The surface this antibody Fv covers is a sheet of strands with its adjoining loops and the side of a short helix, on a cupin 2 conserved barrel domain-containing protein from Aureobasidium. Aromatic side chains fill the middle of the patch, and charged ones line its edges. Binding was never measured: every structure and outcome here is a computed prediction.

Target: MAPKSRKEAEAEVRGWGFSHVFTWTDRPNAHYPPHTHAGVTTHLVLKGSLTLTYPDDPDPRKEQCHVGDRFDVDANKCHEVWIGPEGCTYVIGE

Starting design: VH: QVQLQESGPGLVKPSETLSLTCAVSGHSISSGDDDGWIRQPPGRGLEWIGSIYDGGTTYTNPSLKSRATISVDTSKNQFSLKLNSVTAADTAVYYCARFMGTPDKQDYWGQGTLVTVSS VL: DIQLTQSPSFLSASVGDRVTIICRASQGDDTQFAWYQQKPGKAPKLLIYAFDNLASGVPSRFSGSGSGTEFTLTISSLQPEDFATYYCQQSDDDTITFGQGTKVEIK

The predicted pose of the binder on its target:
């Protein structure tokens, strides 16, 4: 099956109920140190991979996300992200 | 808020090394940042020189790769450009910048500094 | 190697006009796309990120559109402060490229 286009993926994320939706591509091995966002955010991976952790959880675990995976981050939830070695393209809804 | 400021000599002799430093305030250099150098010859367009990412990985414009070195000093919250073997063609306004990451929805740029290569 | 070509390179317009600037890229896959505004003696300012999203503080009269290898910046009703040079920008995994610029001047 052909990969989902940017426009198709953005439409899907809008269908989940997010009003501001955009596609972002990060460089290989990018690191986002622990941080928060004021609102709920969603992420749909289109290409590449990333690793996610919630460092303030009692027993934090690293979660890998690949093409087709979705992860949501609750408002003000501290999270940390490592972008995979091929980079990562993903749709963000907020 | 985040502010960037270039510093370095405004005049460099041909064949010597151009050295610039960008001081970052209001945020630490380490947060998934794409920090880089851009130049603009007088009356001309923008040319990306290179970037340093997340405290170490560098990407450089292929046309400048043999001459340009970008480095970071996280203890001083600064990143730097060295451009070797300069000629008059390297005369330009040099900007440092932090390109947007996912949540900020804006870039941060220095004011720019003119570097003239002249005998 | 990404190459970006803007059209037009120059345009003359009046306050209130609708202005359209086109950027064509040699590559579309696995890239990011943005628009910048630059006034004389000033650093460039990000207008549009991620193809068609307004950067912080940018007035809603600016909009971006396009996909693949053709992208458009539109100013719906030109204001006096919009007379500037506009650059498109595209990046892939390891390269950032700017278009040659479009100068928008007062008619």
């Amino acid at each position: 099956m052909a990969p989902k286009s940017r426009k198709e993926a953005e439409a899907e994320v809008r269908g989940w109920g997010f009003s501001h939706v955009f596609t972002w591509t990060d460089r290989p091995n990018a690191h986002y140190p622990p941080h928060t966002h004021a609102g709920v955010t969603t992420h749909l991976v289109l290409k590449g991979s990333l690793t996610l952790t919630y460092p303030d959880d009692p027993d934090p675990r690293k979660e890998q996300c690949h093409v087709g995976d979705r992860f949501d981050v609750d408002a003000n939830k501290c999270h940390e992200v490592w972008i995979g070695p091929e980079g990562c393209t993903y749709v963000i809804g907020e | 808020q985040v502010q960037l400021q270039e510093s370095g000599p405004g005049l460099v002799k041909p064949s010597e090394t151009l050295s610039l430093t960008c001081a970052v305030s209001g945020h630490s250099i380490s947060s998934g940042d794409d920090d880089g150098w851009i130049r603009q010859p007088p009356g001309r367009g923008l040319e990306w020189i290179g970037s340093i990412y997340d405290g170490g990985t560098t990407y450089t414009n292929p046309s400048l790769k043999s001459r340009a070195t970008i480095s970071v000093d996280t203890s001083k919250n600064q990143f730097s450009l060295k451009l070797n073997s300069v000629t008059a063609a390297d005369t330009a306004v040099y900007y440092c910048a932090r390109f947007m990451g996912t949540p900020d929805k804006q870039d941060y740029w220095g004011q720019g500094t003119l570097v003239t290569v002249s005998s | 190697d990404i190459q970006l070509t803007q059209s037009p390179s120059f345009l003359s317009a009046s306050v209130g006009d609708r202005v359209t600037i086109i950027c064509r890229a040699s590559q579309g896959d696995d890239t990011q796309f943005a628009w910048y505004q630059q006034k004389p003696g000033k650093a460039p300012k990000l207008l549009i990120y991620a193809f068609d999203n307004l950067a912080s503080g940018v007035p809603s009269r600016f909009s971006g559109s396009g996909s693949g290898t053709e992208f458009t910046l539109t100013i719906s009703s030109l204001q006096p402060e919009d007379f500037a040079t506009y650059y498109c920008q595209q990046s892939d995994d390891d390269t950032i490229t700017f278009g040659q610029g479009t100068k928008v001047e007062i008619k």

HC and LC mark the binder's heavy and light chains, each numbered sequentially, and residues without a chain label are the target's. Each step edits the working design, the best so far, and is compared with it.

## Step 1: HC Y53F

HC Y53, in CDR-H2, lies against target R27 and A30. The binder bearing HC Y53F is predicted to perform like the working design, which stays as it is. Phenylalanine keeps both contacts, suggesting that the ring does the work and the hydroxyl adds little.

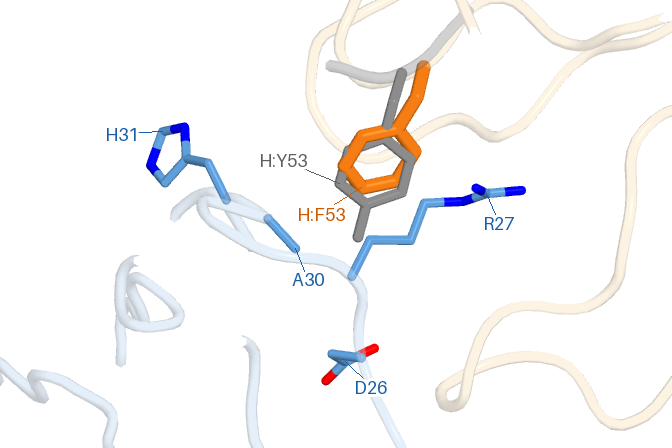
HC Y53F beside target D26, R27, A30 and H31, with the old side chain gray, the new one orange and the target's residues blue. Each close-up shows one of several predicted models, with close polar atoms joined by dashes; the text follows the consensus of the predictions, so the two can differ.

## Step 2: LC Q32H

LC Q32, in CDR-L1, rests on target W24 and T25. With histidine there, the modelled interaction loses strength, and the edit is dropped. The ring touches only W24, and nearby LC D30 loses its salt bridge to K47. A rigid imidazole may fit this spot less well than a flexible amide.

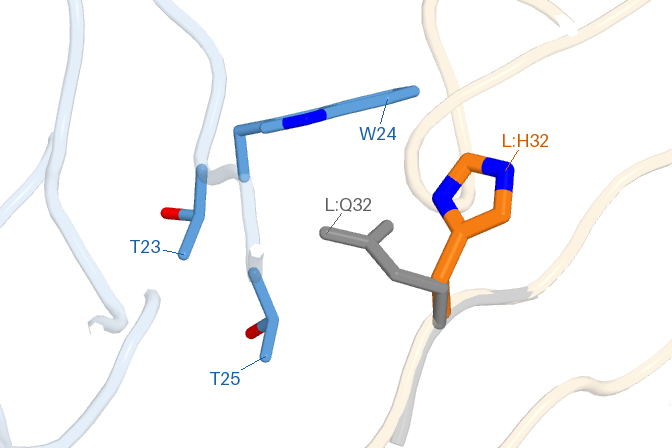
LC Q32H with target T23, W24 and T25.

## Step 3: LC D93L

LC D93, in CDR-L3, touches target P28 and makes a backbone hydrogen bond to R27. Variant LC D93L is predicted to enhance affinity and becomes the working design. Leucine keeps the hydrogen bond, while packing on P28 lapses in this model, as does that of LC D30 on K47. The contacts do not explain the gain, though removing a charge from a run of three aspartates may help.

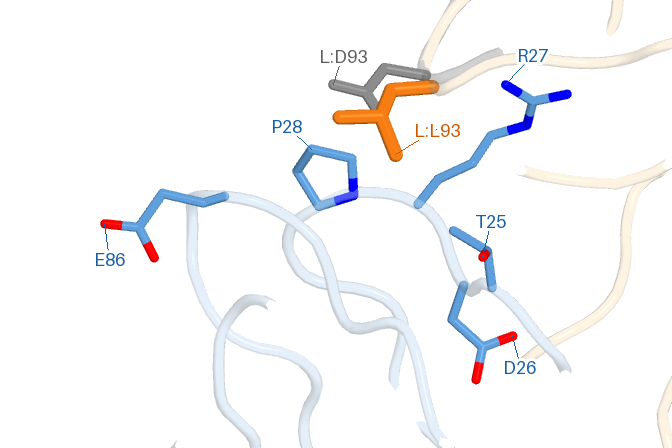
LC D93L near target R27, P28 and E86.

## Step 4: HC D34E

HC D34, in CDR-H1, forms a salt bridge with target R27. Predicted affinity with glutamate shows no real departure from the working design, so aspartate stays. The bridge survives, and HC Y53 gains a hydrogen bond to D26. The long, flexible arginine can apparently meet an acid of either length.

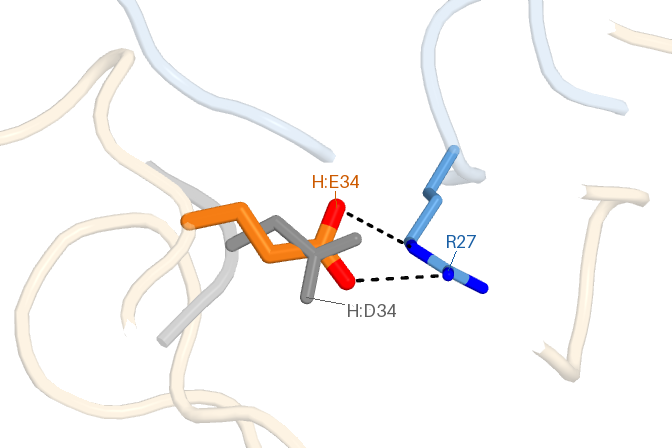
HC D34E with target R27.

## Step 5: HC M100I + HC P103I + LC D94T

In CDR-H3, HC M100 leans on target W24, while HC P103 now has no lasting contact. LC D94 only grazes R27. All told, the variant is predicted to bind more strongly, and all three edits enter the working design.

HC I100 merely brushes W24, HC I103 finds no stable partner, and LC T94 still grazes R27. Elsewhere, HC Y53 bonds to D26. These contacts hardly account for the gain, and no single edit can be credited.

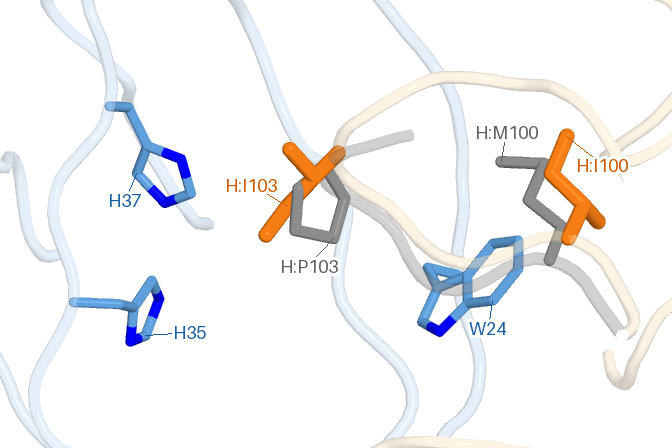
HC M100I + HC P103I with target W24, H35 and H37.

## Step 6: LC F51K

LC F51, in CDR-L2, lies against R6 on the target's helix. The lysine variant should, by prediction, bind far less tightly than the working design, and is rejected. Lysine sets a positive charge beside the arginine, and the backbone hydrogen bond from LC G66 to R6 is lost, although LC A50 gains one. Repulsion has probably replaced a favorable pairing of ring and cation.

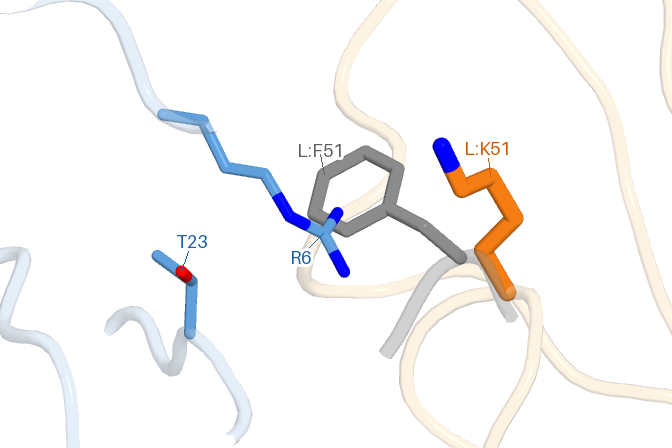
LC F51K with target R6 and T23.

## Step 7: HC Y53R + HC T102N + LC Y49K

HC Y53 touches target R27 and A30 and bonds to D26, and HC T102 sits on W24 and I92. The framework residue LC Y49 rests on F22 and hydrogen-bonds to H20. The binder bearing these edits is predicted to underperform the working design by a wide margin, and is set aside.

HC N102 keeps its packing and adds a bond to Y90. However, HC R53 brings like charge to R27, and LC K49 gives up both of the tyrosine's partners. Either lost ring could be responsible.

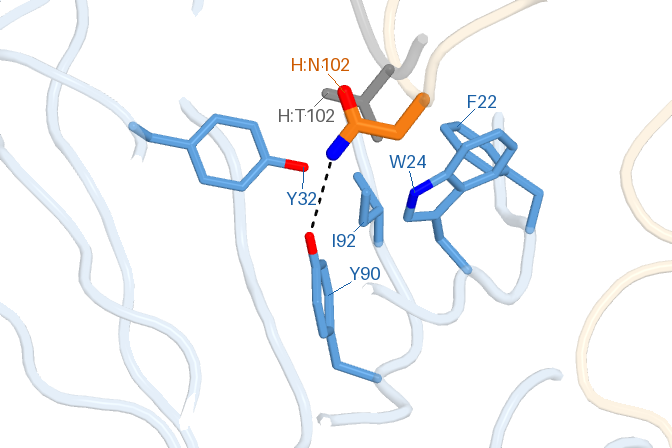
HC T102N among target F22, W24, Y32, Y90 and I92.

## Step 8: LC F51L

The LC F51 ring on target R6 now gives way to leucine. The modelled interaction loses strength against the working design, so phenylalanine stays. Leucine still touches R6, but the LC G66 bond again disappears. Since an uncharged replacement also falls short, the flat aromatic face itself probably matters.

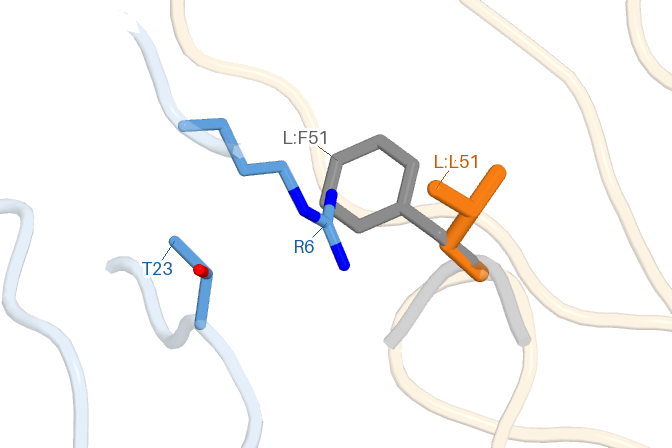
LC F51L with target R6 and T23.

## Step 9: LC D30M + LC D52L + LC L93M

At this point LC D30 makes a backbone hydrogen bond to target T25, and LC L93 touches P28. LC D52 forms a salt bridge with R6 while lying near the like-charged E10. The variant is predicted to lower affinity and is not kept.

LC M93 reaches T25, P28 and R27, but LC M30 loses its hold and LC L52 scarcely meets R6. The bonds from LC N53 to H20 and LC G66 to R6 also go. Lost polar pairings plausibly outweigh the added packing.

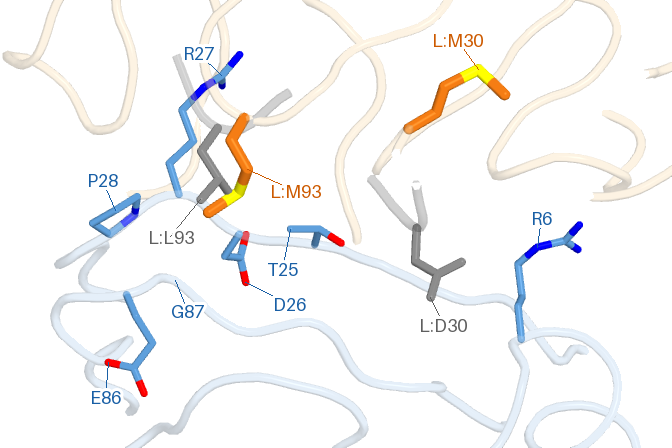
LC L93M + LC D30M near target T25, R27 and P28.

## Step 10: HC I103R + LC A50V + LC L93F

HC I103 has no lasting contact, LC A50 sits on target F22, and LC L93 touches P28. Predicted affinity declines steeply with these edits, and the working design stands.

HC R103 finds no partner, LC V50 extends to W24, and LC F93 lies on R27 and P28. Meanwhile LC Y49 loses its bond to H20, and HC Y53 its bond to D26. The larger side chains may displace their neighbors, but the cause is not isolated.

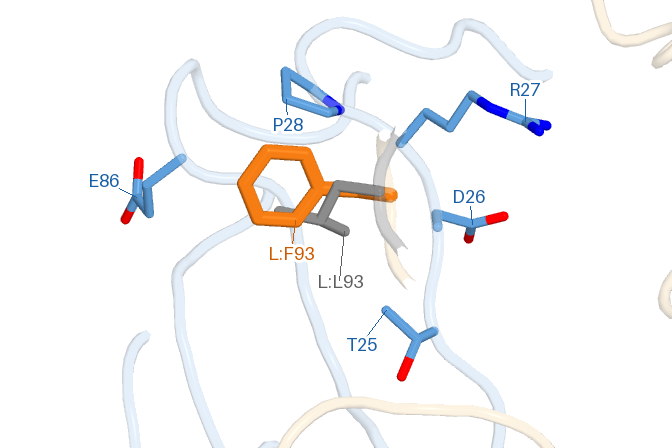
LC L93F near target T25, R27 and P28.

## Step 11: HC S31Y

HC S31, in CDR-H1, touches target P33. All told, the tyrosine variant is predicted to bind no differently, so serine stays. The much larger side chain still meets only P33, and probably points largely into solvent. HC Y53 loses its bond to D26 at no evident cost.

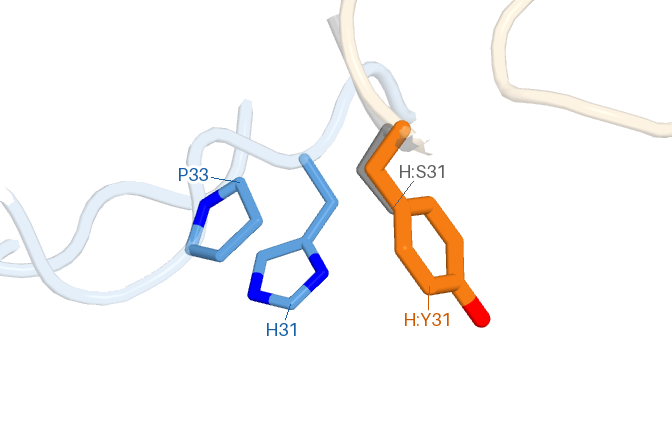
HC S31Y with target H31 and P33.

## Step 12: HC D54Q + HC T102F + LC T94E

HC D54 touches target A30 and H31 and bonds to the H31 backbone. HC T102 rests on W24 and I92, and LC T94 grazes R27. The variant is expected to bind about as well as the working design and is not adopted.

HC Q54 keeps only the hydrogen bond, HC F102 adds F22 and Y32, and LC E94 remains marginal. LC Y49 loses its bond to H20. Gains and losses may cancel, or all may be small.

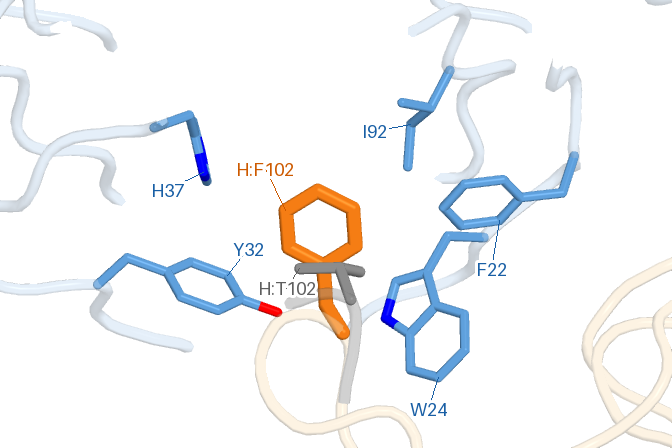
HC T102F among target F22, W24, Y32 and I92.

## Step 13: HC I103V + LC Y49R + LC F51V

HC I103 lacks a stable partner, LC Y49 engages target H20 and F22, and LC F51 covers R6. The binder bearing these edits is predicted to fall far short of the working design, and is discarded.

HC V103 picks up Y32 and H35, LC R49 shifts to W24, and LC V51 still touches R6. HC D54 loses its bond to H31. Removing the two light-chain rings is the likeliest cause, in line with steps 6 to 8.

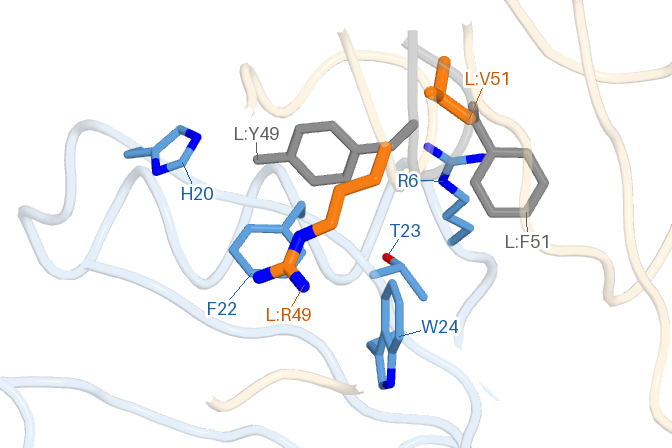
LC Y49R + LC F51V with target R6, H20, F22 and W24.

## Step 14: HC S31A + HC D34E + HC I103V

HC S31 touches target P33, HC D34 pairs with R27, and HC I103 has no lasting contact. The modelled interaction keeps the strength of the working design, which is retained. HC A31 and HC E34 preserve the old contacts, and HC V103 just brushes H37. That valine is tolerated here points further toward the light-chain edits in step 13.

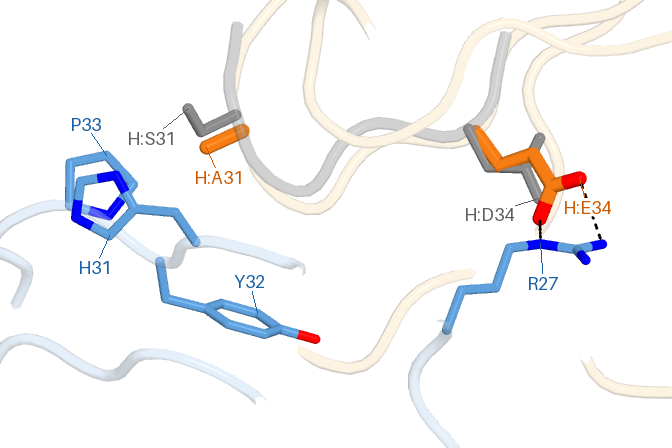
HC S31A + HC D34E with target R27, H31 and P33.

## Step 15: HC T102Y

HC T102 sits on target W24 and I92. Variant HC T102Y is predicted to preserve affinity, and threonine stays. Tyrosine adds contacts with F22 and Y32 and a hydrogen bond to H43. The site evidently has room for a ring, but the cost of burying and ordering it may offset those contacts.

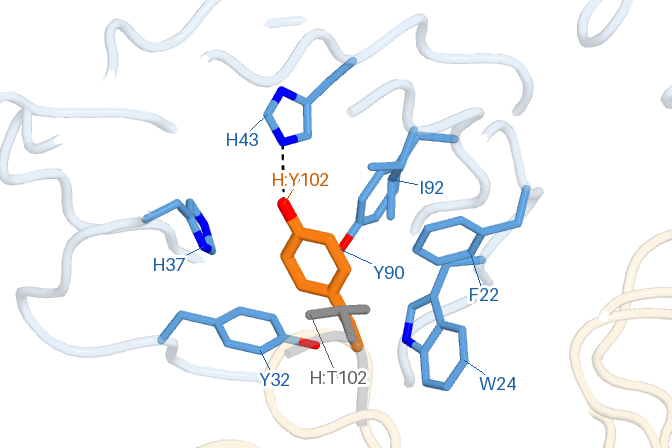
HC T102Y among target F22, W24, Y32, H43 and I92.

## Step 16: LC Q32S

In the working design, LC Q32 touches only target W24. Predicted affinity with serine is essentially unchanged, and the edit is not taken up. Serine is too short to hold a contact, which suggests that the glutamine contributes little.

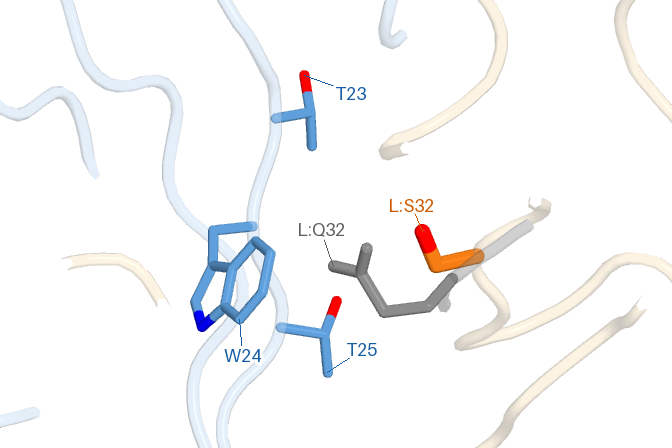
LC Q32S with target T23, W24 and T25.

## Step 17: LC Q32N

The same LC Q32, resting on target W24, is shortened by one methylene. All told, the asparagine variant is predicted to bind more strongly, and it becomes the working design.

LC N32 touches W24 and T25 and hydrogen-bonds to the T25 backbone. HC T102 gains a bond to Y32 and HC I103 meets H35, while the HC Y53 bond to D26 lapses. Asparagine seems to place its amide at the right distance from the strand, a match that glutamine, histidine and serine all miss.

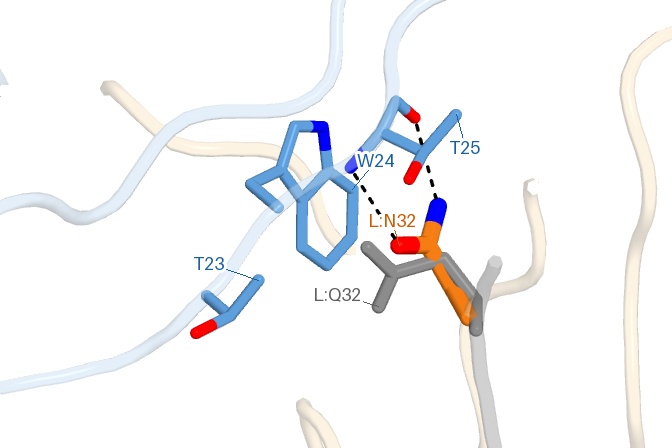
LC Q32N with target T23, W24 and T25.

## Step 18: HC T102P

HC T102 now bonds to target Y32 as well as touching W24 and I92. The proline variant is expected to bind as well as the working design, which is left unchanged. Proline rests on W24 and Y32, giving up I92 and the hydrogen bond, while HC I103 gains H37. The threonine hydroxyl therefore appears dispensable.

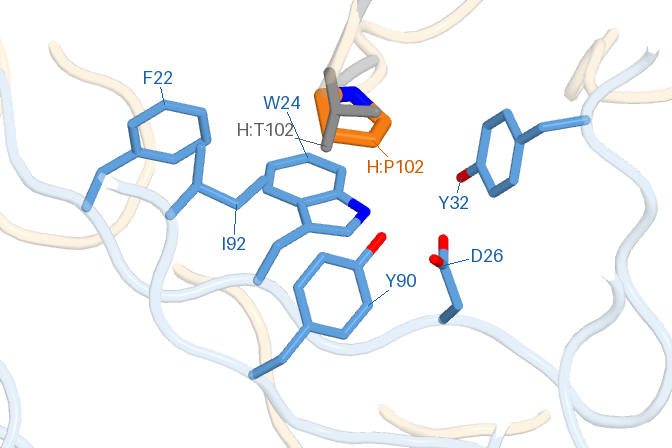
HC T102P among target W24, Y32 and I92.

## What the target asks of a binder

The best design is the one from step 17, carrying HC M100I + HC P103I + LC Q32N + LC D93L + LC D94T. It is predicted to bind far better than the start, with a confidently modelled interface.

Final design: VH: QVQLQESGPGLVKPSETLSLTCAVSGHSISSGDDDGWIRQPPGRGLEWIGSIYDGGTTYTNPSLKSRATISVDTSKNQFSLKLNSVTAADTAVYYCARFIGTIDKQDYWGQGTLVTVSS VL: DIQLTQSPSFLSASVGDRVTIICRASQGDDTNFAWYQQKPGKAPKLLIYAFDNLASGVPSRFSGSGSGTEFTLTISSLQPEDFATYYCQQSDLTTITFGQGTKVEIK

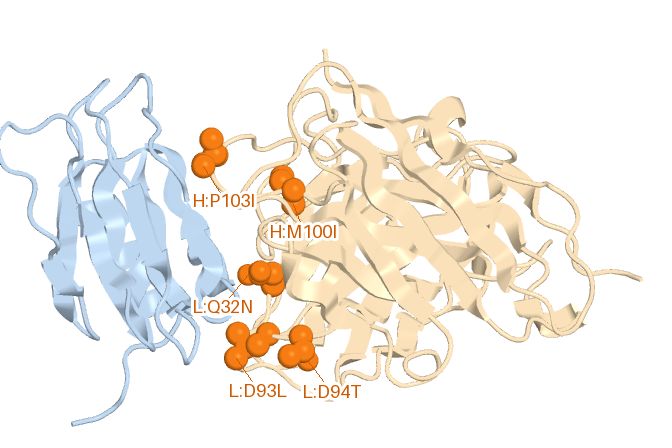
The whole final complex, with the target pale blue, the binder pale orange and the side chains that differ from the start as orange spheres.

The predictions favor an aromatic ring at LC 51 against target R6, a short amide at LC 32 to bond with the T25 backbone, and leucine over aspartate at LC 93 beside P28. They also support keeping tyrosine at LC 49 near H20 and the acid at LC 52 beside R6, though these were changed only alongside other edits.

Target R27 is held by an acid of either length at HC 34 and a ring at HC 53. The salt bridges from HC K105 to E94 and LC D30 to K47 appear in both the starting and final models, but were never tested alone. HC 31 and HC 102 accept small or large uncharged side chains without predicted gain. The isoleucines at HC 100 and HC 103 and threonine at LC 94 are favored only as a set.

The predictions argue against positive charge beside R6 and probably R27, against histidine at LC 32, and against trading the interface's aromatic rings for aliphatic or basic side chains. On this surface, they reward a well-placed polar group more than added bulk.